Scientist: The target is a cyclodeaminase/cyclohydrolase family protein from an Omnitrophica bacterium.

Target sequence: MRSYRLKFKAYLDDLGKRKASPGGGSTVALAFCLGVSLLEKAVSYSLVLKPKNFGQGQRNKKLRKGLEVLKSLKKKIYPCIDRDSVIFAKIMANQGARRRQFIQQSEKIIIQLADSSQKAFLLAKALESGIKKSIISDYYIGLELIKIALLGSILNLEANQTMFGRKNRYINKFKKALEKWQRS

Starting minibinder: SEDEDFEERANDFFDAFVVYAEKGNKEGMRYVKRVFKRFVESRGDSKKLKETAREKDILFDVVLDFVEKN

Folding the sequences together gives this model.
Amino acid sequence: MRSYRLKFKAYLDDLGKRKASPGGGSTVALAFCLGVSLLEKAVSYSLVLKPKNFGQGQRNKKLRKGLEVLKSLKKKIYPCIDRDSVIFAKIMANQGARRRQFIQQSEKIIIQLADSSQKAFLLAKALESGIKKSIISDYYIGLELIKIALLGSILNLEANQTMFGRKNRYINKFKKALEKWQRS
Amino acid sequence: SEDEDFEERANDFFDAFVVYAEKGNKEGMRYVKRVFKRFVESRGDSKKLKETAREKDILFDVVLDFVEKN
């Protein structure tokens, strides 16, 4: 068994320091990856090795397809854990058009994370009835982490609006989605 | 940039699909799936485009099946 606390120590220490990065952008991407990993676990534990009938076979097929999407979304977002710091440093080191390009890149990453959170949440809800009761707590923890990832993305887009004077057309869409998820 | 335009347009299809799903409008959901399929067919054959399209296709199928059963 591996010691995971030692693998996270430098990251957690850096998050707590008075310096520009890593920060909330990196942490939101990590929360997404943690949430999706728990959803992957819940789906994997819910597969039936030898389906007895058409219904179990179709359930397995849907779960395997869902697992494929979860893995794809995580692969796409995983680099964002580090990319937030790199782009922020470039924004601070540049002026004019080049600075605006890096701000746009930052927004693109945050939008990608918010969109992926919506997809992961909707997918997980569609799979819920197929999740075994024995793993359902990890499924719910994963869902809550996905909600945090969407909330954090909204907060980061709003911060960019304030800091850089940019209006973002996606913020209201994401807020509506989160509002509905918190009522469920 | 063309890949970025595709991703934005694909997300617009997903948004429309979700609106129909929230209303329980299965015909609207099927319509969005059909139009998205034609859109993908019109855009060529890059690896990234295929990956995005497959991701969306699975999402549409899984969510539509959920709505149809509930």

All structures and binding outcomes here come from a prediction model, with nothing measured in an assay.

In the first trial, what does E55I+L59I do to the binder?

Colleague: Predicted binding stays about the same. Both positions are on helix 3. Position 55 trades a salt bridge with target K76 for packing against target V69 and S72, while I59 keeps the leucine's contacts with target V69 and K119 but loses L123. The starting design remains the parent.

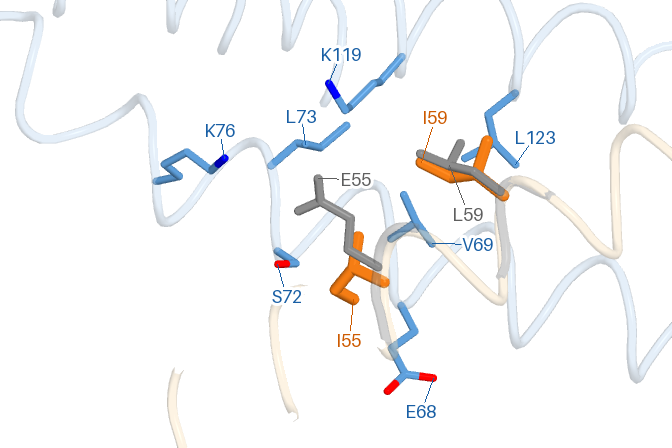
E55I+L59I near target V69, S72, K76 and K119, with old side chains gray, new ones orange and target residues blue. Here and below, any dashes link polar atoms that lie close in one sampled model; some don't hold up in repeat predictions, and the text doesn't count them.

Scientist: And L59I alone?

Colleague: It is predicted to bind more tightly, and becomes the parent. I59 again rests on target V69 and K119 without reaching L123. Isoleucine branches closer to the backbone and may fit this spot better, though the contacts show no obvious gain. The comparison suggests that E55I cancels this benefit in the first trial.

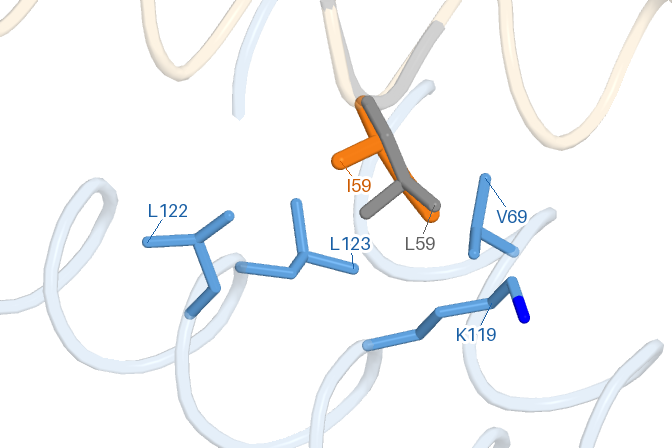
L59I beside target V69, K119, L122 and L123.

Scientist: What about R38K, on helix 2?

Colleague: No real change in binding is predicted. The swap preserves the positive charge, and neither side chain makes a lasting contact with the target. The parent keeps R38.

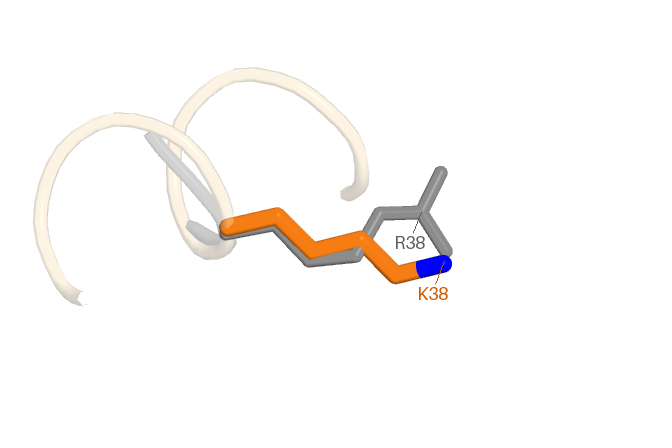
R38K, with no target residue close enough to draw.

Scientist: How does N11S+I59L fare?

Colleague: It is predicted to bind far more weakly, and the model cannot place it reliably. In the parent, N11 on helix 1 hydrogen-bonds to target D115 and K119, which the shorter serine may not reach. Since I59L merely restores the starting leucine, N11S is the likelier cause of so large a drop.

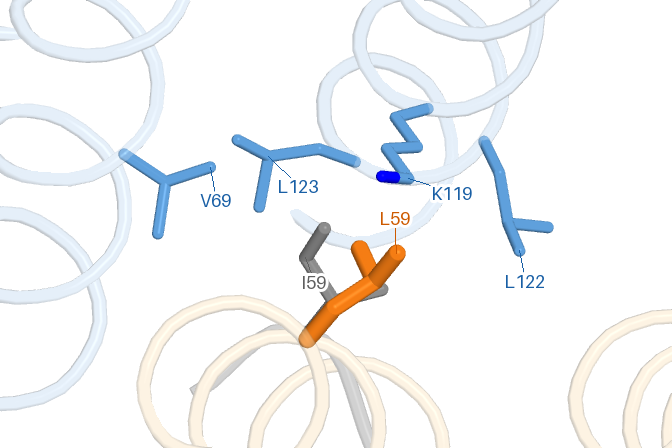
I59L among target V69, K119, L122 and L123.

Scientist: What happens with F14W+I58R?

Colleague: That pair is expected to hurt badly, leaving no trustworthy pose. The parent's F14, on helix 1, lies against target Q118, K119 and L122, and its I58, on helix 3, against target K65 and V69. Tryptophan may be too bulky, and arginine would bring positive charge near a lysine. Either could be responsible.

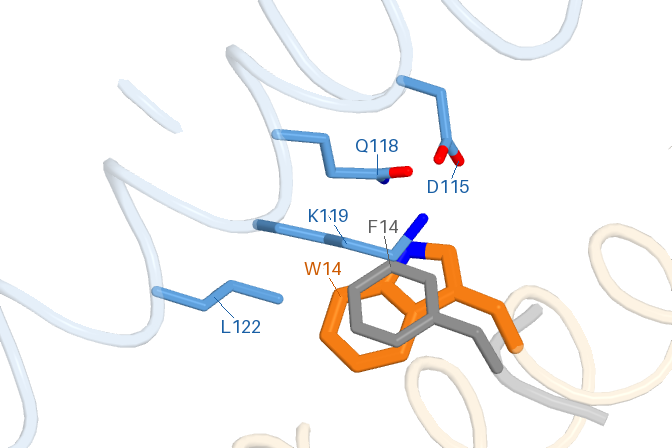
F14W next to target D115, Q118, K119 and L122.

Scientist: And E22Y+I58R?

Colleague: Much weaker binding is predicted, again with no reliable placement. Tyrosine removes the charge that lets binder E22, on helix 1, form a salt bridge with target K180. I58R now appears in both pairs, which casts suspicion on it, but neither trial isolates it.

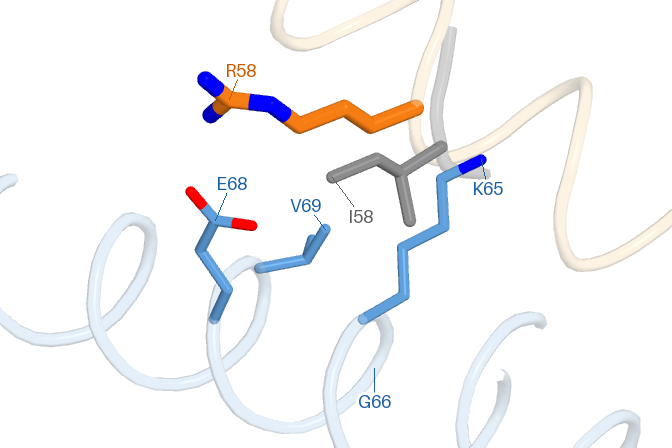
I58R near target K65, E68 and V69.

Scientist: What does E55M+F66L do?

Colleague: It is predicted to bind more weakly. M55 packs against target E68, V69 and S72 in place of the salt bridge to K76. Near the end of helix 3, L66 touches target A126 as the phenylalanine does, while binder V62 loses contact with target L127. The missing bridge or the smaller side chain at 66 could contribute.

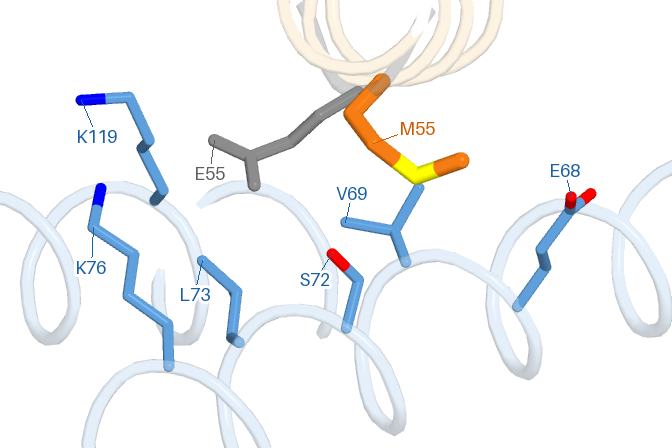
E55M near target E68, V69, S72 and K76.

Scientist: How about A10S+F66E?

Colleague: This one is expected to help, and it becomes the parent. E66 retains the packing on target A126 and adds a salt bridge to target K62. Position 10, on helix 1, has no steady contact before or after. The new charge pair is a plausible explanation, although a contribution from S10 cannot be excluded.

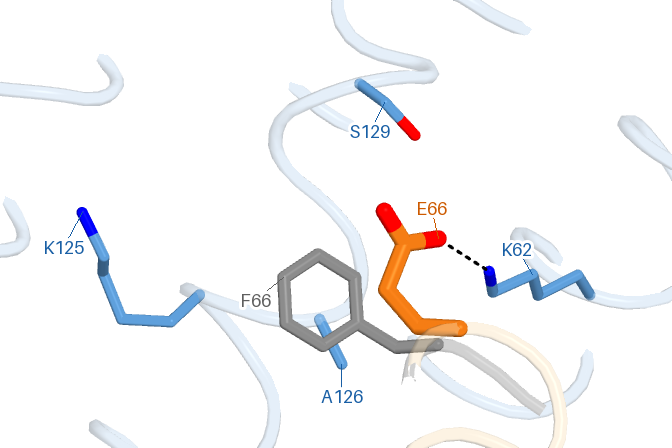
F66E with target K62, K125, A126 and S129.

Scientist: What comes of R54N+I59D?

Colleague: The variant is predicted to bind far more weakly, and its pose is uncertain. Asparagine cannot reproduce the salt bridge from binder R54, on helix 3, to target E68. Aspartate puts a charge where I59 packs on target V69 and K119, and burying a charge is usually costly. Their separate effects are unknown.

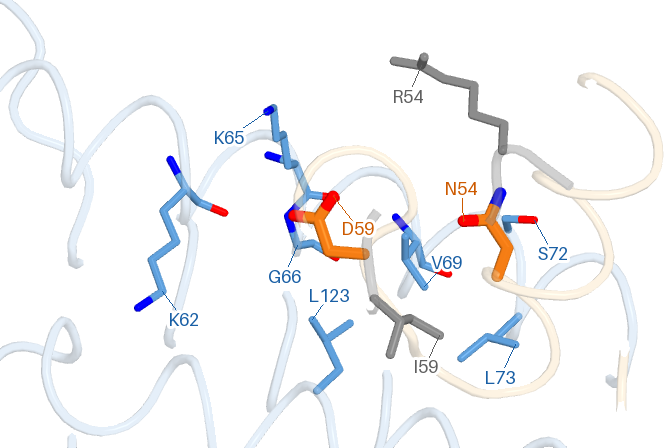
R54N+I59D laid onto the parent's pose, near target K65, V69, L73 and L123.

Scientist: And E8L+V63A?

Colleague: Weaker binding is predicted. On helix 1, E8 has a salt bridge with target R169, whereas L8 only grazes target Y170. On helix 3, V63 reaches target L122 and A126, but alanine keeps just L122. Contacts appear elsewhere, including binder F17 with target L122, yet apparently do not compensate. The parent stands.

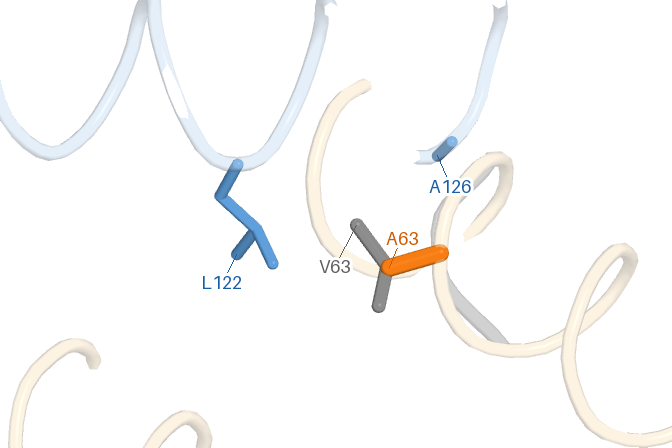
V63A beside target L122 and A126.

Scientist: What does V18A+K33I give?

Colleague: It is predicted to bind more tightly, so both mutations are carried forward. Position 18, on helix 1, only brushes target L122 with either side chain, and position 33, on helix 2, has no lasting target contact. Binder E7 gains a salt bridge to target K119, while binder V62 loses target L127. These contacts offer no clear explanation.

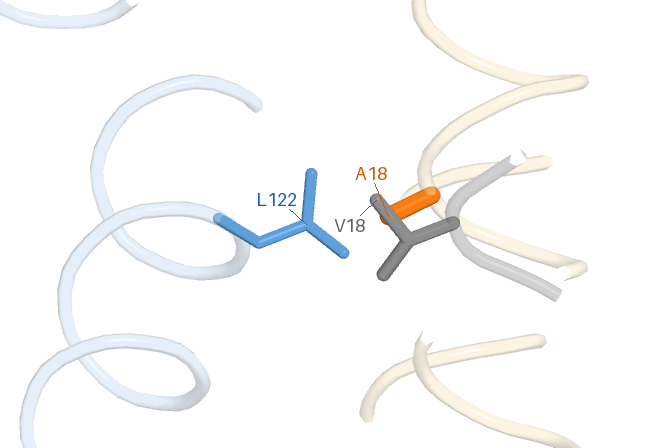
V18A near target L122.

Scientist: What about E4R+E8D, both on helix 1?

Colleague: Binding is expected to stay roughly level, and the parent is unchanged. R4 gives up the glutamate's salt bridge to target K108, while the shorter D8 still pairs with target R169. The bridge at position 4 therefore seems dispensable, at least in this combination.

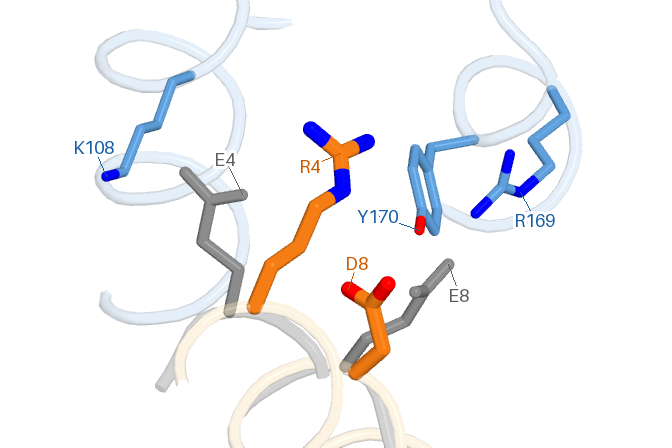
E4R+E8D with target K108, R169 and Y170.

Scientist: How does R38K+K56Q do?

Colleague: It is expected to help, and becomes the parent. K56, on helix 3, holds a positive charge close to target K119, whereas neutral Q56 makes only glancing contact. Binder N11 gains packing on target D115, and binder E7 loses its bridge to target K119. Position 38 still has no steady contact, and R38K alone is neutral in an earlier parent, so relief of repulsion at 56 is the likely reason.

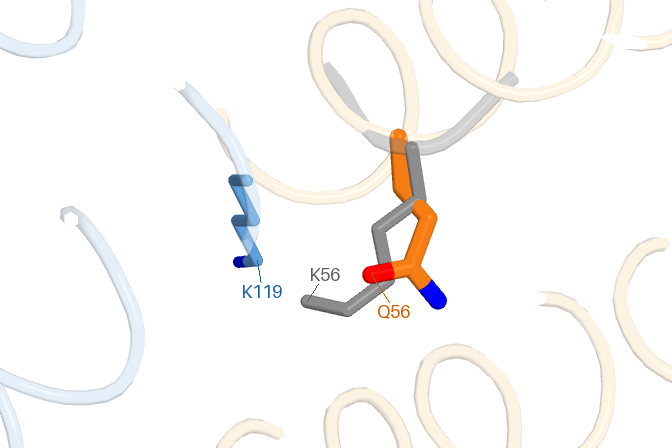
K56Q beside target K119.

Scientist: And Q56N+E66L?

Colleague: That variant is predicted to bind more weakly. N56 skims target K119 much as glutamine does. L66 keeps the packing on target A126 but loses the glutamate's salt bridge to target K62 and hydrogen bond to target S129. Binder V63 also loses target A126. The lost polar contacts are the more apparent cost, though Q56N may contribute.

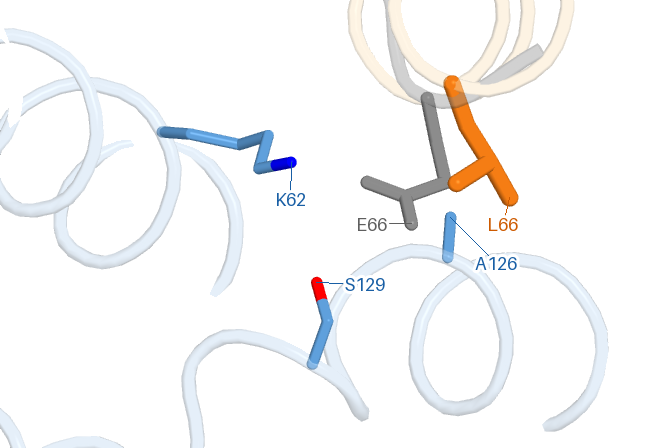
E66L near target K62, A126 and S129.

Scientist: What happens with E55V+V62I?

Colleague: The prediction is essentially unchanged, so neither is kept. In this parent, E55 forms salt bridges with target K76 and K119, hydrogen-bonds to S72 and packs on L73. Valine replaces all that with packing on target V69. Binder I62, also on helix 3, adds target K65 to the valine's contacts with target K62 and L123.

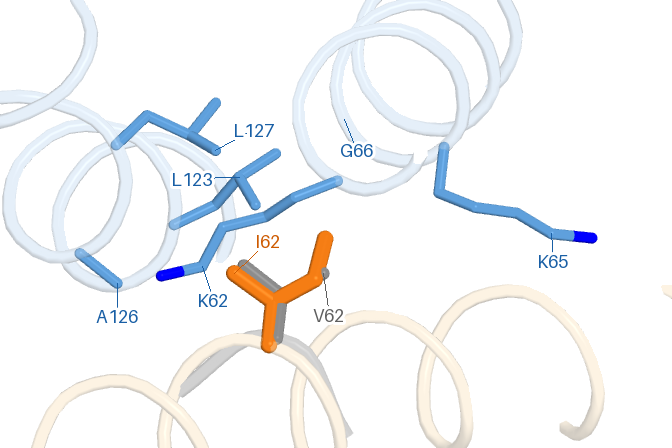
V62I among target K62, K65, L123 and A126.

Scientist: What does F14Y do?

Colleague: It is expected to hurt severely. The ring still packs against target Q118, K119 and L122, and the tyrosine even hydrogen-bonds to the backbone of Q118 and K119, while binder N11 loses its packing on target D115. The hydroxyl may crowd a snug site, or cost more to strip of water than its bonds repay. Crowding would also fit the result for the pair containing F14W.

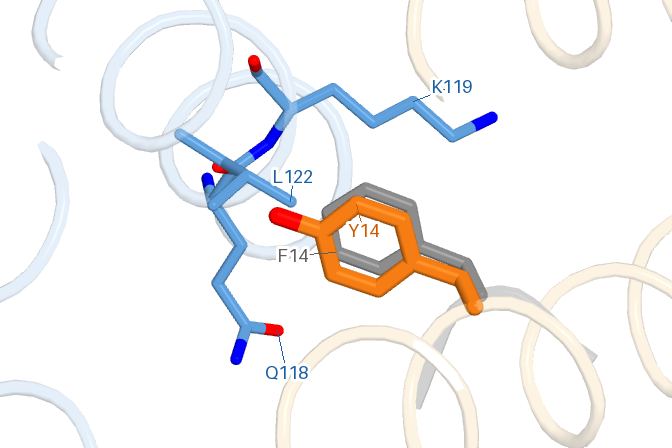
F14Y against target Q118, K119 and L122.

Scientist: And E55V by itself?

Colleague: It is predicted to bind about as well as the parent, which stays. Valine again trades the glutamate's contacts for target V69. Binder E51 picks up a hydrogen bond to target S72, and binder N11 one to target K119, perhaps compensating. So the salt bridges at 55 look replaceable, and V62I seems to add little in the earlier pair.

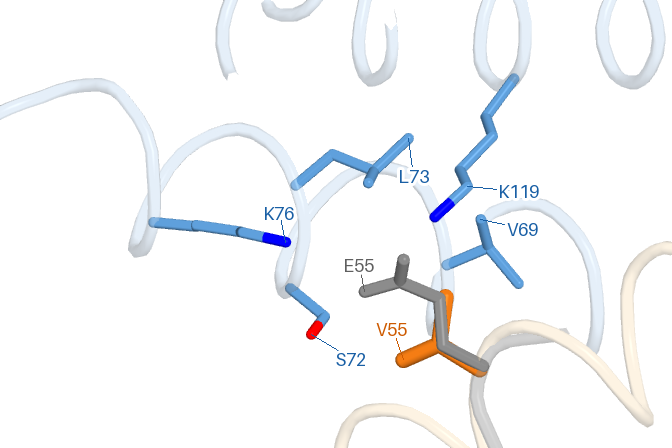
E55V near target V69, S72, L73, K76 and K119.

Scientist: How does F17R+D65I fare?

Colleague: Far weaker binding is predicted, with no dependable pose. The parent's F17, on helix 1, packs on target L122, a nonpolar partner poorly suited to arginine. Its D65, on helix 3, forms a salt bridge with target K62 that isoleucine cannot make. Either loss could matter, and the pair is dropped.

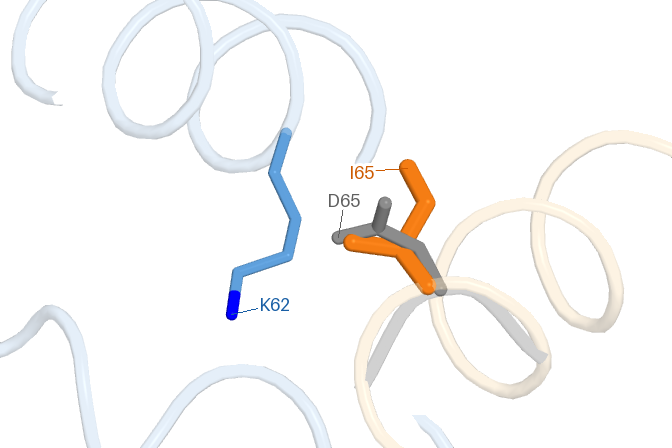
D65I beside target K62.

Scientist: Which design comes out best overall?

Colleague: The one carrying A10S+V18A+K33I+R38K+K56Q+L59I+F66E. It has a confidently modelled interface and is predicted to bind far more tightly than the start.

Final sequence: SEDEDFEERSNDFFDAFAVYAEKGNKEGMRYVIRVFKKFVESRGDSKKLKETAREQDIIFDVVLDEVEKN

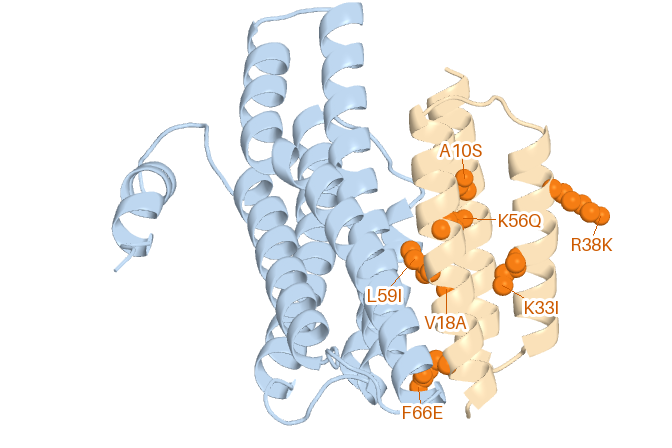
The final complex, with the target pale blue, the binder pale orange and side chains that differ from the start as orange spheres.

Scientist: So what does this target want from a binder?

Colleague: The predictions favor a nonpolar center on binder helices 1 and 3. F14 and F17 cover target L122, I58 and I59 meet target V69, and V62 and V63 reach target L123 and A126 respectively. Single mutations give the clearest evidence: phenylalanine over tyrosine at 14, and isoleucine over leucine at 59. Alongside that center, binder N11 seems important for hydrogen bonding to target D115.

Around it, the predictions favor acids facing the target's many basic residues: binder E8 with R169, D15 with K173, E22 with K180, and D65 and E66 with K62. Binder R54 pairs the opposite way with target E68, and neutral glutamine suits position 56, near target K119. Not every salt bridge seems necessary, since position 55 tolerates valine and the bridge at 4 appears expendable.

The predictions argue for avoiding larger rings at 14, charges at 17, 58 or 59, lysine at 56, shorter side chains at 11 or 63, and leucine at 66. Most of those cautions rest on paired mutations, so they are less certain than the preference for F14.